# Side-chain substitutions at a nanobody–glutaredoxin interface

A site built from strands and loops poses a mixed chemical problem. Its backbone groups and charged side chains need partners if they give up water, while the nonpolar side chains between them call for a close fit. The target here, a glutaredoxin from Bacillaceae, presents such a surface to a nanobody (VHH).

Target sequence: MKQQVKIFTKAECPDSQSLKDFLSKDQVPYLEVDITESEEKKKQLQSATGTNIVPAIVIEQKNILGQKKNMIYNGFAVNKEKINRTLKH

Starting nanobody: QLQLVESGGGLVQAGGSLRLSCTASGFTGVMGWFRQGPGKEREFVASISWKGGYEVYADSVKGRFTISRDNAKNTLYLQMNSLKSEDTAVYYCAAQRNLQPGNFNNFDYWGKGTRVTVSS

Predicted starting complex, target first:
């Protein structure tokens, strides 16, 4: 199974920083969308997650057959165990 | 000191394919590819975790480029398909050695680059 990780973050947000620290410690590469002072990137957050909550993490999983599944978590600390399980399987 | 050596660049017609290689002994962290087009700033292309399973692509290349690595050969690859003129750039191999929190774009090691030119 292959995974791609995208995160939406905001400057001076402790939970956003905790998410980045968590992913970096486990050597999980991610694409960061920093929404600080960007209306365009805030729209990307809303389109991807349906909310304005940061941080958000979108995990795209692709199986051997090429089928895709998106797992979306709004907030890191409140979802940490679920996020960890999703990254592991 | 650890070194990254790219190869596989060249001239190719639009719609064509190239495979870039990067020899990288001693790296056990995230590796990636960046590129710098004429008159542009260096931009992220793709990255991959040490053990595989995590791959990240810039939107401009997703579906056309595939990153991979062979840890037994200490080699990182970039398969570039359906090339466009806007893919013309010097492509750089990059590696993290230092697992600093907070920014996956903090690559400590860089190759000299390999030139890719896509003609019409």
């Amino acid at each position: 199974m292959k995974q791609q990780v995208k995160i939406f973050t905001k400057a001076e947000c402790p939970d956003s920083q905790s998410l980045k620290d968590f992913l970096s410690k486990d050597q999980v590469p991610y694409l960061e969308v920093d929404i600080t002072e960007s209306e365009e990137k805030k729209k990307q957050l809303q389109s991807a997650t349906g909310t304005n909550i940061v941080p958000a993490i979108v995990i795209e999983q692709k199986n051997i057959l090429g089928q895709k599944k998106n797992m979306i978590y709004n907030g890191f600390a409140v979802n940490k165990e679920k996020i960890n399980r999703t990254l592991k399987h | 000191q650890l070194q990254l050596v790219e190869s596989g660049g060249g001239l190719v017609q639009a719609g064509g394919s190239l495979r870039l290689s990067c020899t990288a002994s001693g790296f056990t962290g995230v590796m990636g590819w960046f590129r710098q087009g004429p008159g542009k700033e260096r931009e992220f292309v793709a990255s991959i975790s040490w053990k595989g399973g995590y791959e990240v692509y810039a939107d401009s290349v997703k579906g056309r480029f595939t990153i991979s690595r062979d840890n037994a050969k200490n080699t990182l690859y970039l398969q570039m398909n359906s090339l466009k003129s806007e893919d013309t750039a010097v492509y750089y191999c990059a590696a993290q050695r230092n697992l600093q929190p907070g920014n996956f774009n903090n690559f400590d090691y860089w190759g000299k680059g390999t030139r890719v030119t896509v003609s019409s």

All structures are computed, and the effect of each substitution is judged from the modelled interface rather than measured. Numbering is sequential along each chain and follows no antibody scheme. Each variant is made from the running best and compared with it.

In the starting model, G53 and E55 of the binder's CDR2 form backbone hydrogen bonds with target Q3. Binder E55 and K62 make salt bridges with target K2 and E60, respectively. Binder V30, S49, Y54, V56 and F104 surround P29, in a loop of the target.

## CDR1 and CDR3 beside the target loop

V30L+P101G+N103S is predicted to bind more weakly than the start. Originally, binder V30 in CDR1 rests against target Q27 and P29, while in CDR3, P101 meets target D21 and N103 grazes target Y30. The variant cannot be placed reliably on the target. A longer leucine or a more flexible CDR3 could be responsible, but their effects are not separable here.

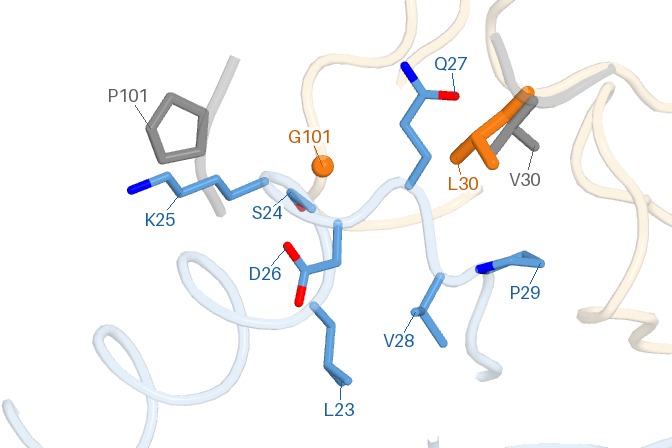
P101G and V30L are laid onto the earlier pose beside target residues L23 to P29, with old side chains in gray, new ones in orange and the target's in blue. Dashes in these pictures mark polar contacts in a single prediction; the discussion ignores those that don't recur across predictions.

With V30P, predicted binding is weaker, and no dependable pose emerges. Proline is close to valine in size, but it restricts the backbone and removes its amide hydrogen. This may distort the part of CDR1 that meets target Q27 and P29. The start remains the running best.

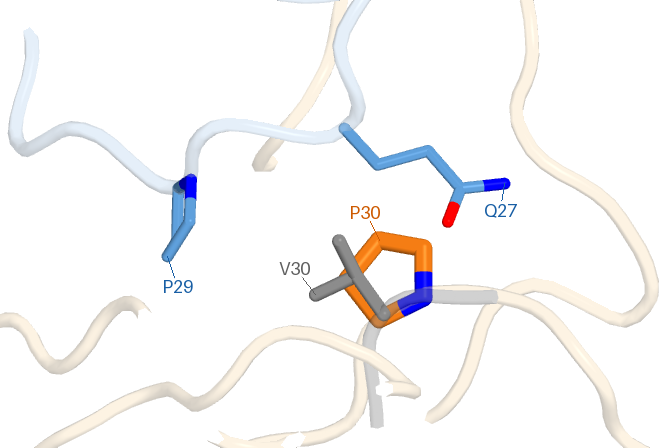
V30P is shown with target Q27 and P29.

## CDR2 and the target's N-terminal strand

Y54F is predicted to bind much more tightly and becomes the running best. The binder's tyrosine lies against target Q3, V28, P29 and L87 and hydrogen-bonds to the L87 backbone. Phenylalanine gives up that bond, keeps the packing and also reaches target V5, while binder Y57 gains a backbone hydrogen bond to target Q4. A plausible reading is that the hydroxyl is costly to bury in this largely nonpolar patch, and that the ring seats better without it.

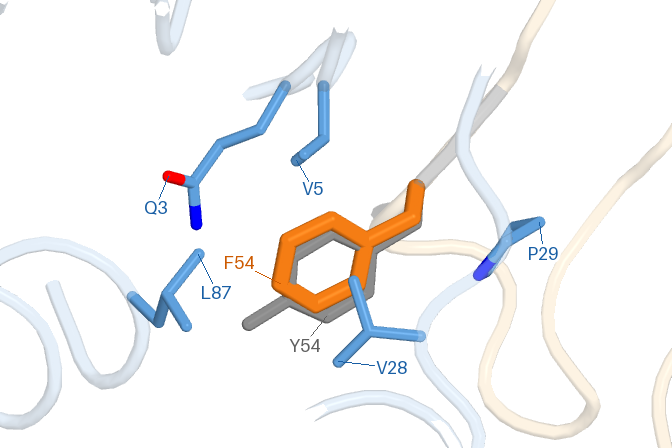
Y54F is shown among target Q3, V5, V28, P29 and L87.

G29Y+S47L+G52S makes predicted binding much weaker. The original binder residues only brush the target: G29 at Q27, S47 at P29 and G52 at K2. Enlarging all three leaves the binding geometry uncertain. Crowding or lost glycine flexibility could explain this, though no single substitution can be blamed.

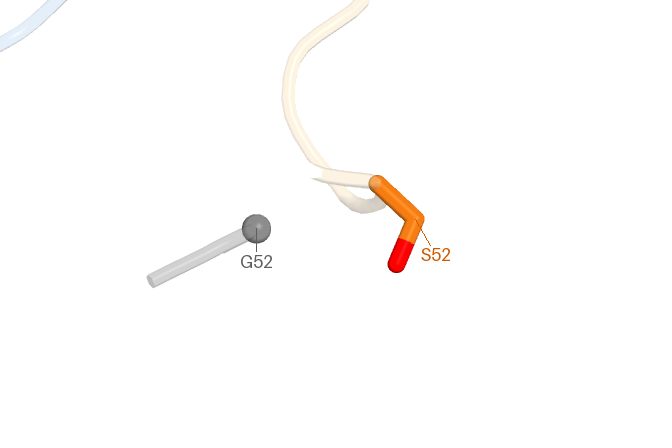
G52S is shown with no target residue near enough to be drawn.

For G29R+V30T+G53R, predicted binding is weaker. Binder R29 now lies against target Q27, and R53 keeps the backbone bond with target Q3 while adding hydrogen bonds to the backbone of target L87, K88 and H89. Binder T30, however, only skims target Q27 and P29, where valine sits snugly. The added contacts may not repay this looser fit and the cost of ordering long arginine side chains.

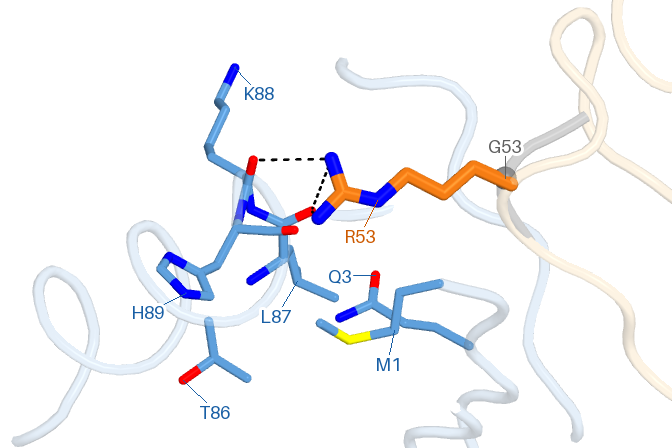
G53R is shown with target M1, Q3 and T86 to H89.

G53N gives stronger predicted binding and joins Y54F in the running best. Asparagine makes the same backbone hydrogen bond with target Q3 as glycine, so the contacts do not explain the gain. It may steady the CDR2 turn, since it tolerates some glycine-like backbone angles while being less flexible.

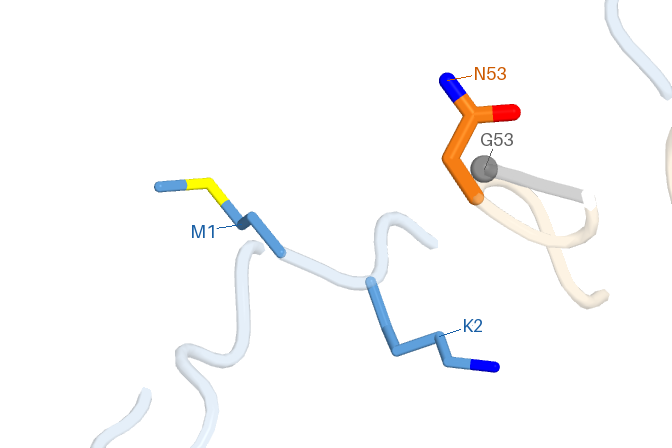
G53N is shown near target M1 and K2.

## CDR3 and the surface around target P29

V56Y+L99K+N103S is predicted to bind much more weakly. Binder Y56 retains valine's contacts with target P29, Y30 and L31 and adds a hydrogen bond to the P29 backbone. Binder S103 meets target Y30, while K99 finds no lasting partner. The pose shifts, creating backbone hydrogen bonds from binder E55 to target Q4 and from binder G102 and F104 to target Y30. Meanwhile, binder V30 loses target Q27 and P29, and binder S49 loses P29. The new bonds apparently cannot replace the original fit around the loop.

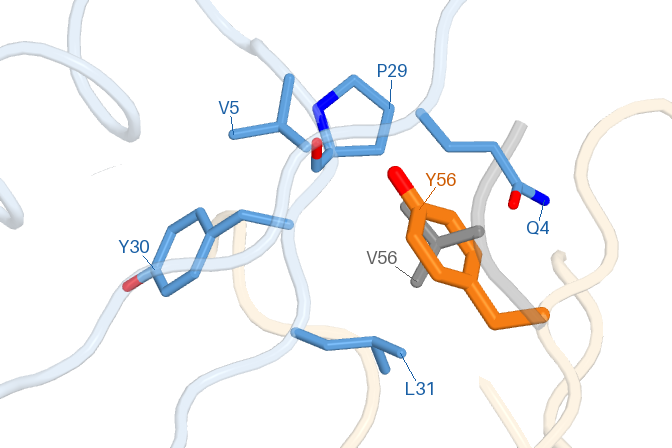
V56Y is shown with target Q4, V5, P29, Y30 and L31.

L99K alone leaves predicted binding about the same and is not carried forward. Leucine lightly touches target S24 and Q27, and lysine lightly touches target S24 and K25, as suits a tolerant position at the rim. The preceding loss therefore probably involves V56Y or N103S.

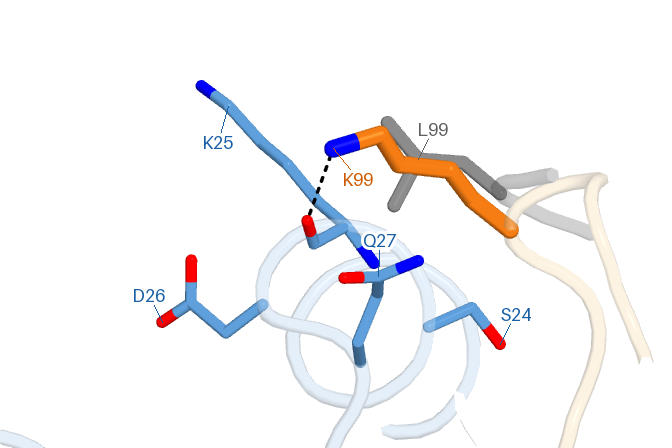
L99K is shown beside target S24, K25, D26 and Q27.

With Q96L+L99K+N103F, predicted binding is stronger, and all three substitutions enter the running best. Binder N103 has only glancing contact with target S24 and Y30, whereas F103 lies against target P29 and Y30. Binder K99 now rests on target Q27, and position 96 has no consistent target contact before or after. An aromatic ring suits proline and tyrosine surfaces, making F103 a plausible contributor, although its effect is not isolated.

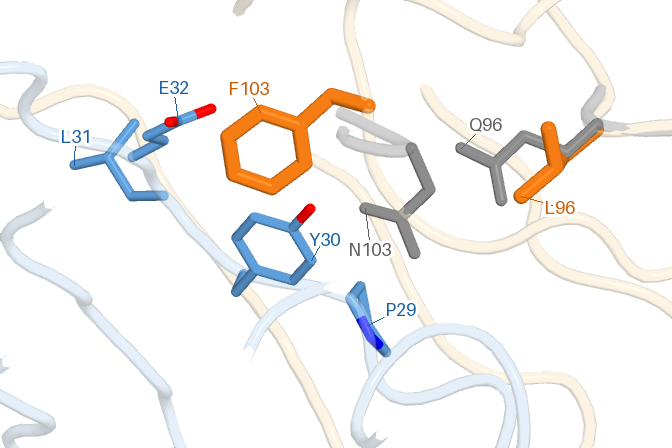
N103F and Q96L are shown with target P29 to E32, with the old binder laid onto the new pose.

S49I is predicted to bind far more weakly. The binder's serine, at the base of CDR2, sits directly against target P29, and with isoleucine no trustworthy complex is obtained. The space probably cannot hold a larger, branched side chain, even one whose nonpolar character suits proline.

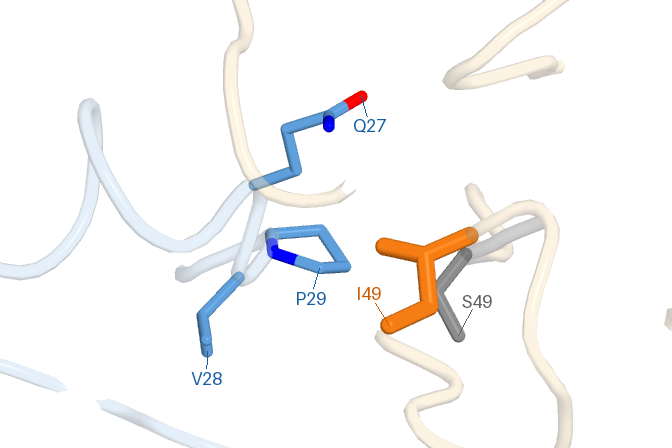
S49I is laid onto the earlier pose beside target Q27, V28 and P29.

V56Y+P101L+F103N yields much weaker predicted binding. Binder Y56 adds hydrogen bonds to the backbone of target V5 and P29. Position 101 trades a faint contact with target S24 for faint ones with target Q27 and P29. Binder N103 keeps target Y30 and bonds to target E32, but gives up P29. The pose shifts, and despite new contacts from binder E55, G102 and F104, binder V30 and S49 lose target P29 and G52 loses its backbone bond to target K2. Both variants containing V56Y thus rearrange similarly, which suggests, without proving, that tyrosine displaces the binder.

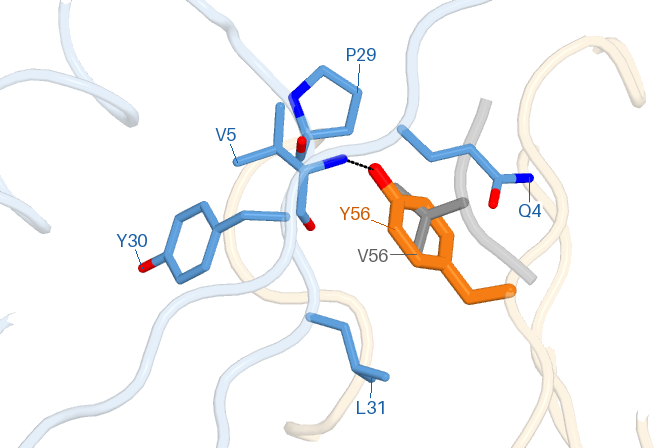
V56Y is shown beside target Q4, V5 and P29 to L31.

## CDR2 between the target strand and loop

For G52Y+F54D+P101N, predicted binding is far weaker, and the pose is unresolved. In the running best, binder G52 bonds through its backbone to target K2, F54 fills the nonpolar patch and P101 grazes target S24. Burying a charged aspartate among target V5, V28 and L87 should be costly, although the other substitutions may contribute.

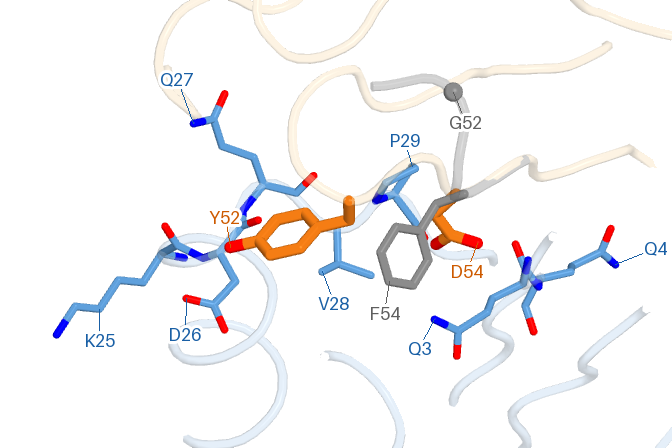
F54D and G52Y are laid onto the earlier pose near target Q3, Q4 and K25 to P29.

N53W is predicted to bind more weakly. The backbone hydrogen bond with target Q3 persists and the indole gains no partner, so the contacts leave the loss unexplained. Tryptophan may simply suit the turn less well than asparagine.

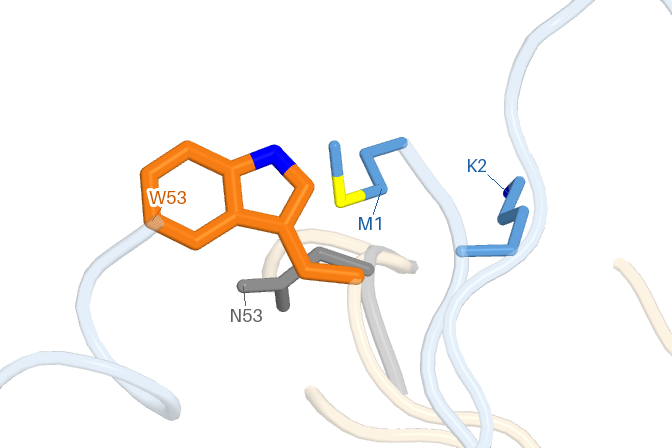
N53W is shown near target M1 and K2.

F54M leads to much weaker predicted binding. Methionine still meets target Q3, V28, P29 and L87, but misses V5. Binder V30 gains a backbone hydrogen bond to target Q27, yet E55 loses its packing against target K2, and F103 leaves target P29 and Y30. Hydrophobicity alone appears insufficient: the rigid, flat ring may also hold the rest of the interface in register.

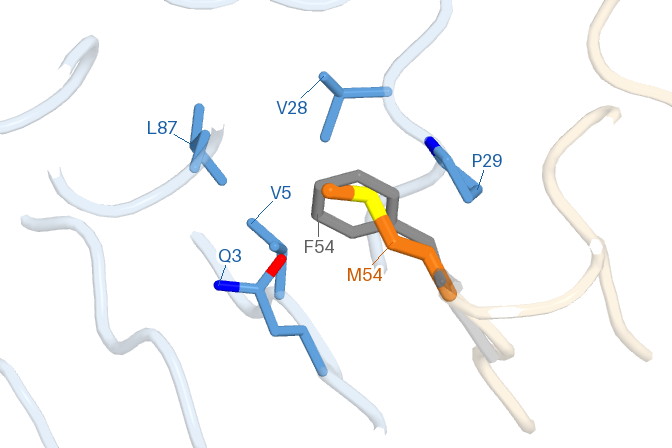
F54M is shown among target Q3, V5, V28, P29 and L87.

With V56W, the nanobody is predicted to bind much more weakly. Valine fits against target P29, Y30 and L31, whereas the tryptophan variant has no well-defined placement. Together with the tyrosine variants, this single substitution suggests that binder position 56 has little room for a large ring.

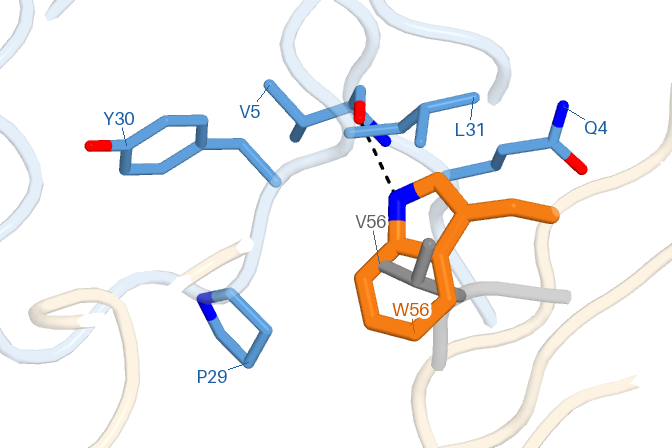
V56W is shown with target Q4, V5, P29, Y30 and L31.

E55T makes predicted binding weaker. Threonine preserves the backbone hydrogen bond with target Q3 but loses both the salt bridge and the packing with target K2. Glutamate's charge and reach therefore seem to add to what the backbone provides.

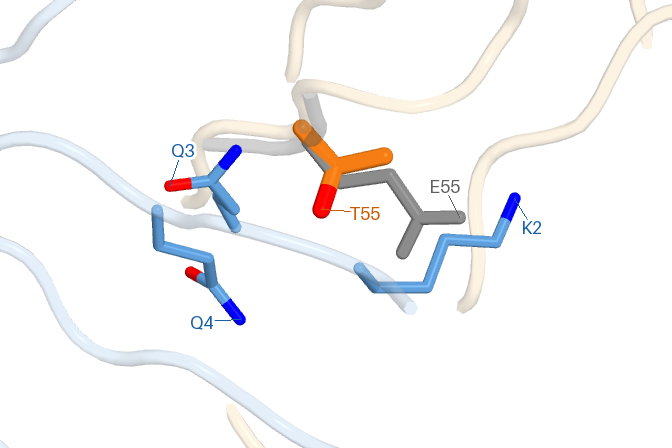
E55T is shown beside target K2, Q3 and Q4.

## Framework and CDR1 contacts with the target loop

S47Y is predicted to bind far more weakly. This framework serine of the binder only brushes target P29. Tyrosine makes fuller contact there, but binder F103 loses target P29 and Y30. The two rings may compete for the same surface, so that one contact comes at the expense of a more useful one.

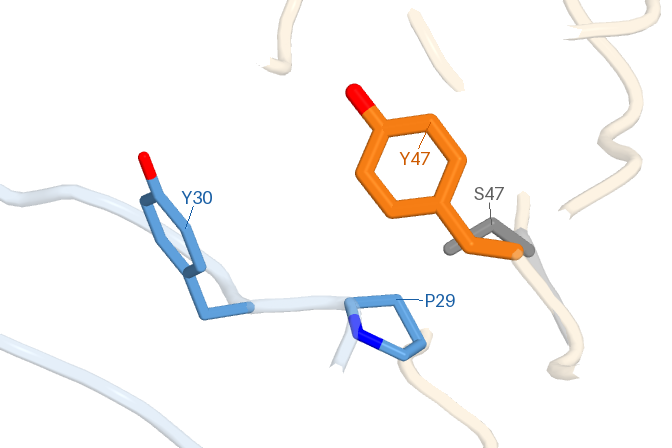
S47Y is shown with target P29 and Y30.

For V30T, predicted binding is weaker. Threonine resembles valine in shape but exchanges a methyl group for a hydroxyl. It hydrogen-bonds to the backbone of target Q27 in place of valine's packing against Q27 and P29, and binder F103 also loses target P29 and Y30. Nonpolar contact appears to be worth more here than the added bond.

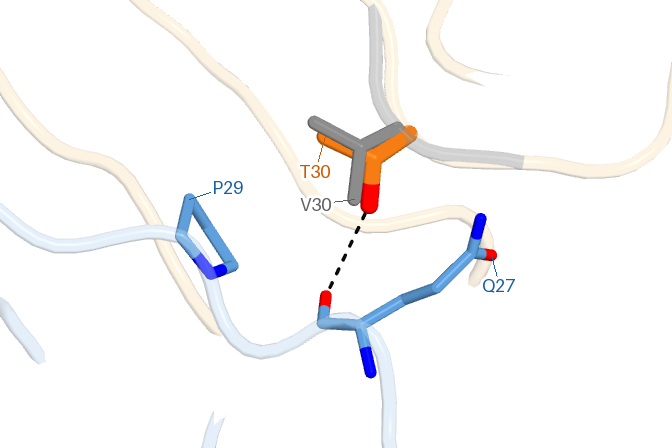
V30T is shown with target Q27 and P29.

## The interface as a whole

The best design overall carries G53N+Y54F+Q96L+L99K+N103F. It is predicted to bind much more tightly than the start, with moderate confidence in the modelled interface.

Final nanobody: QLQLVESGGGLVQAGGSLRLSCTASGFTGVMGWFRQGPGKEREFVASISWKGNFEVYADSVKGRFTISRDNAKNTLYLQMNSLKSEDTAVYYCAALRNKQPGFFNNFDYWGKGTRVTVSS

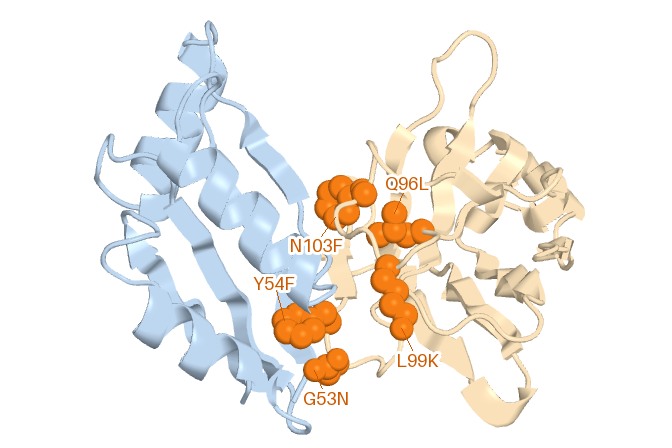
The final complex is shown with the target in pale blue, the binder in pale orange and the side chains that differ from the start as orange spheres.

The predictions favor a binder that pairs its backbone with the target's N-terminal strand and fits closely around target P29. At binder position 54, phenylalanine suits the patch formed by target V5, V28, P29 and L87 much better than tyrosine or methionine. Beside it, asparagine is the preferred residue among those tried at 53, and glutamate at 55 complements target K2. Binder K62 keeps its salt bridge with target E60, although no variant tests it.

Around the target loop, the predictions favor compact, nonpolar valines at binder positions 30 and 56 and small serines at 47 and 49. Phenylalanine at 103 covers target P29 and Y30, though its benefit is seen only alongside Q96L and L99K. The changes to avoid are added bulk at 47, 49 or 56, proline or threonine at 30, tryptophan at 53, and loss of the ring at 54 or the acid at 55. Extra hydrogen bonds do not improve predicted binding in these variants when they come at the cost of the packing around target P29.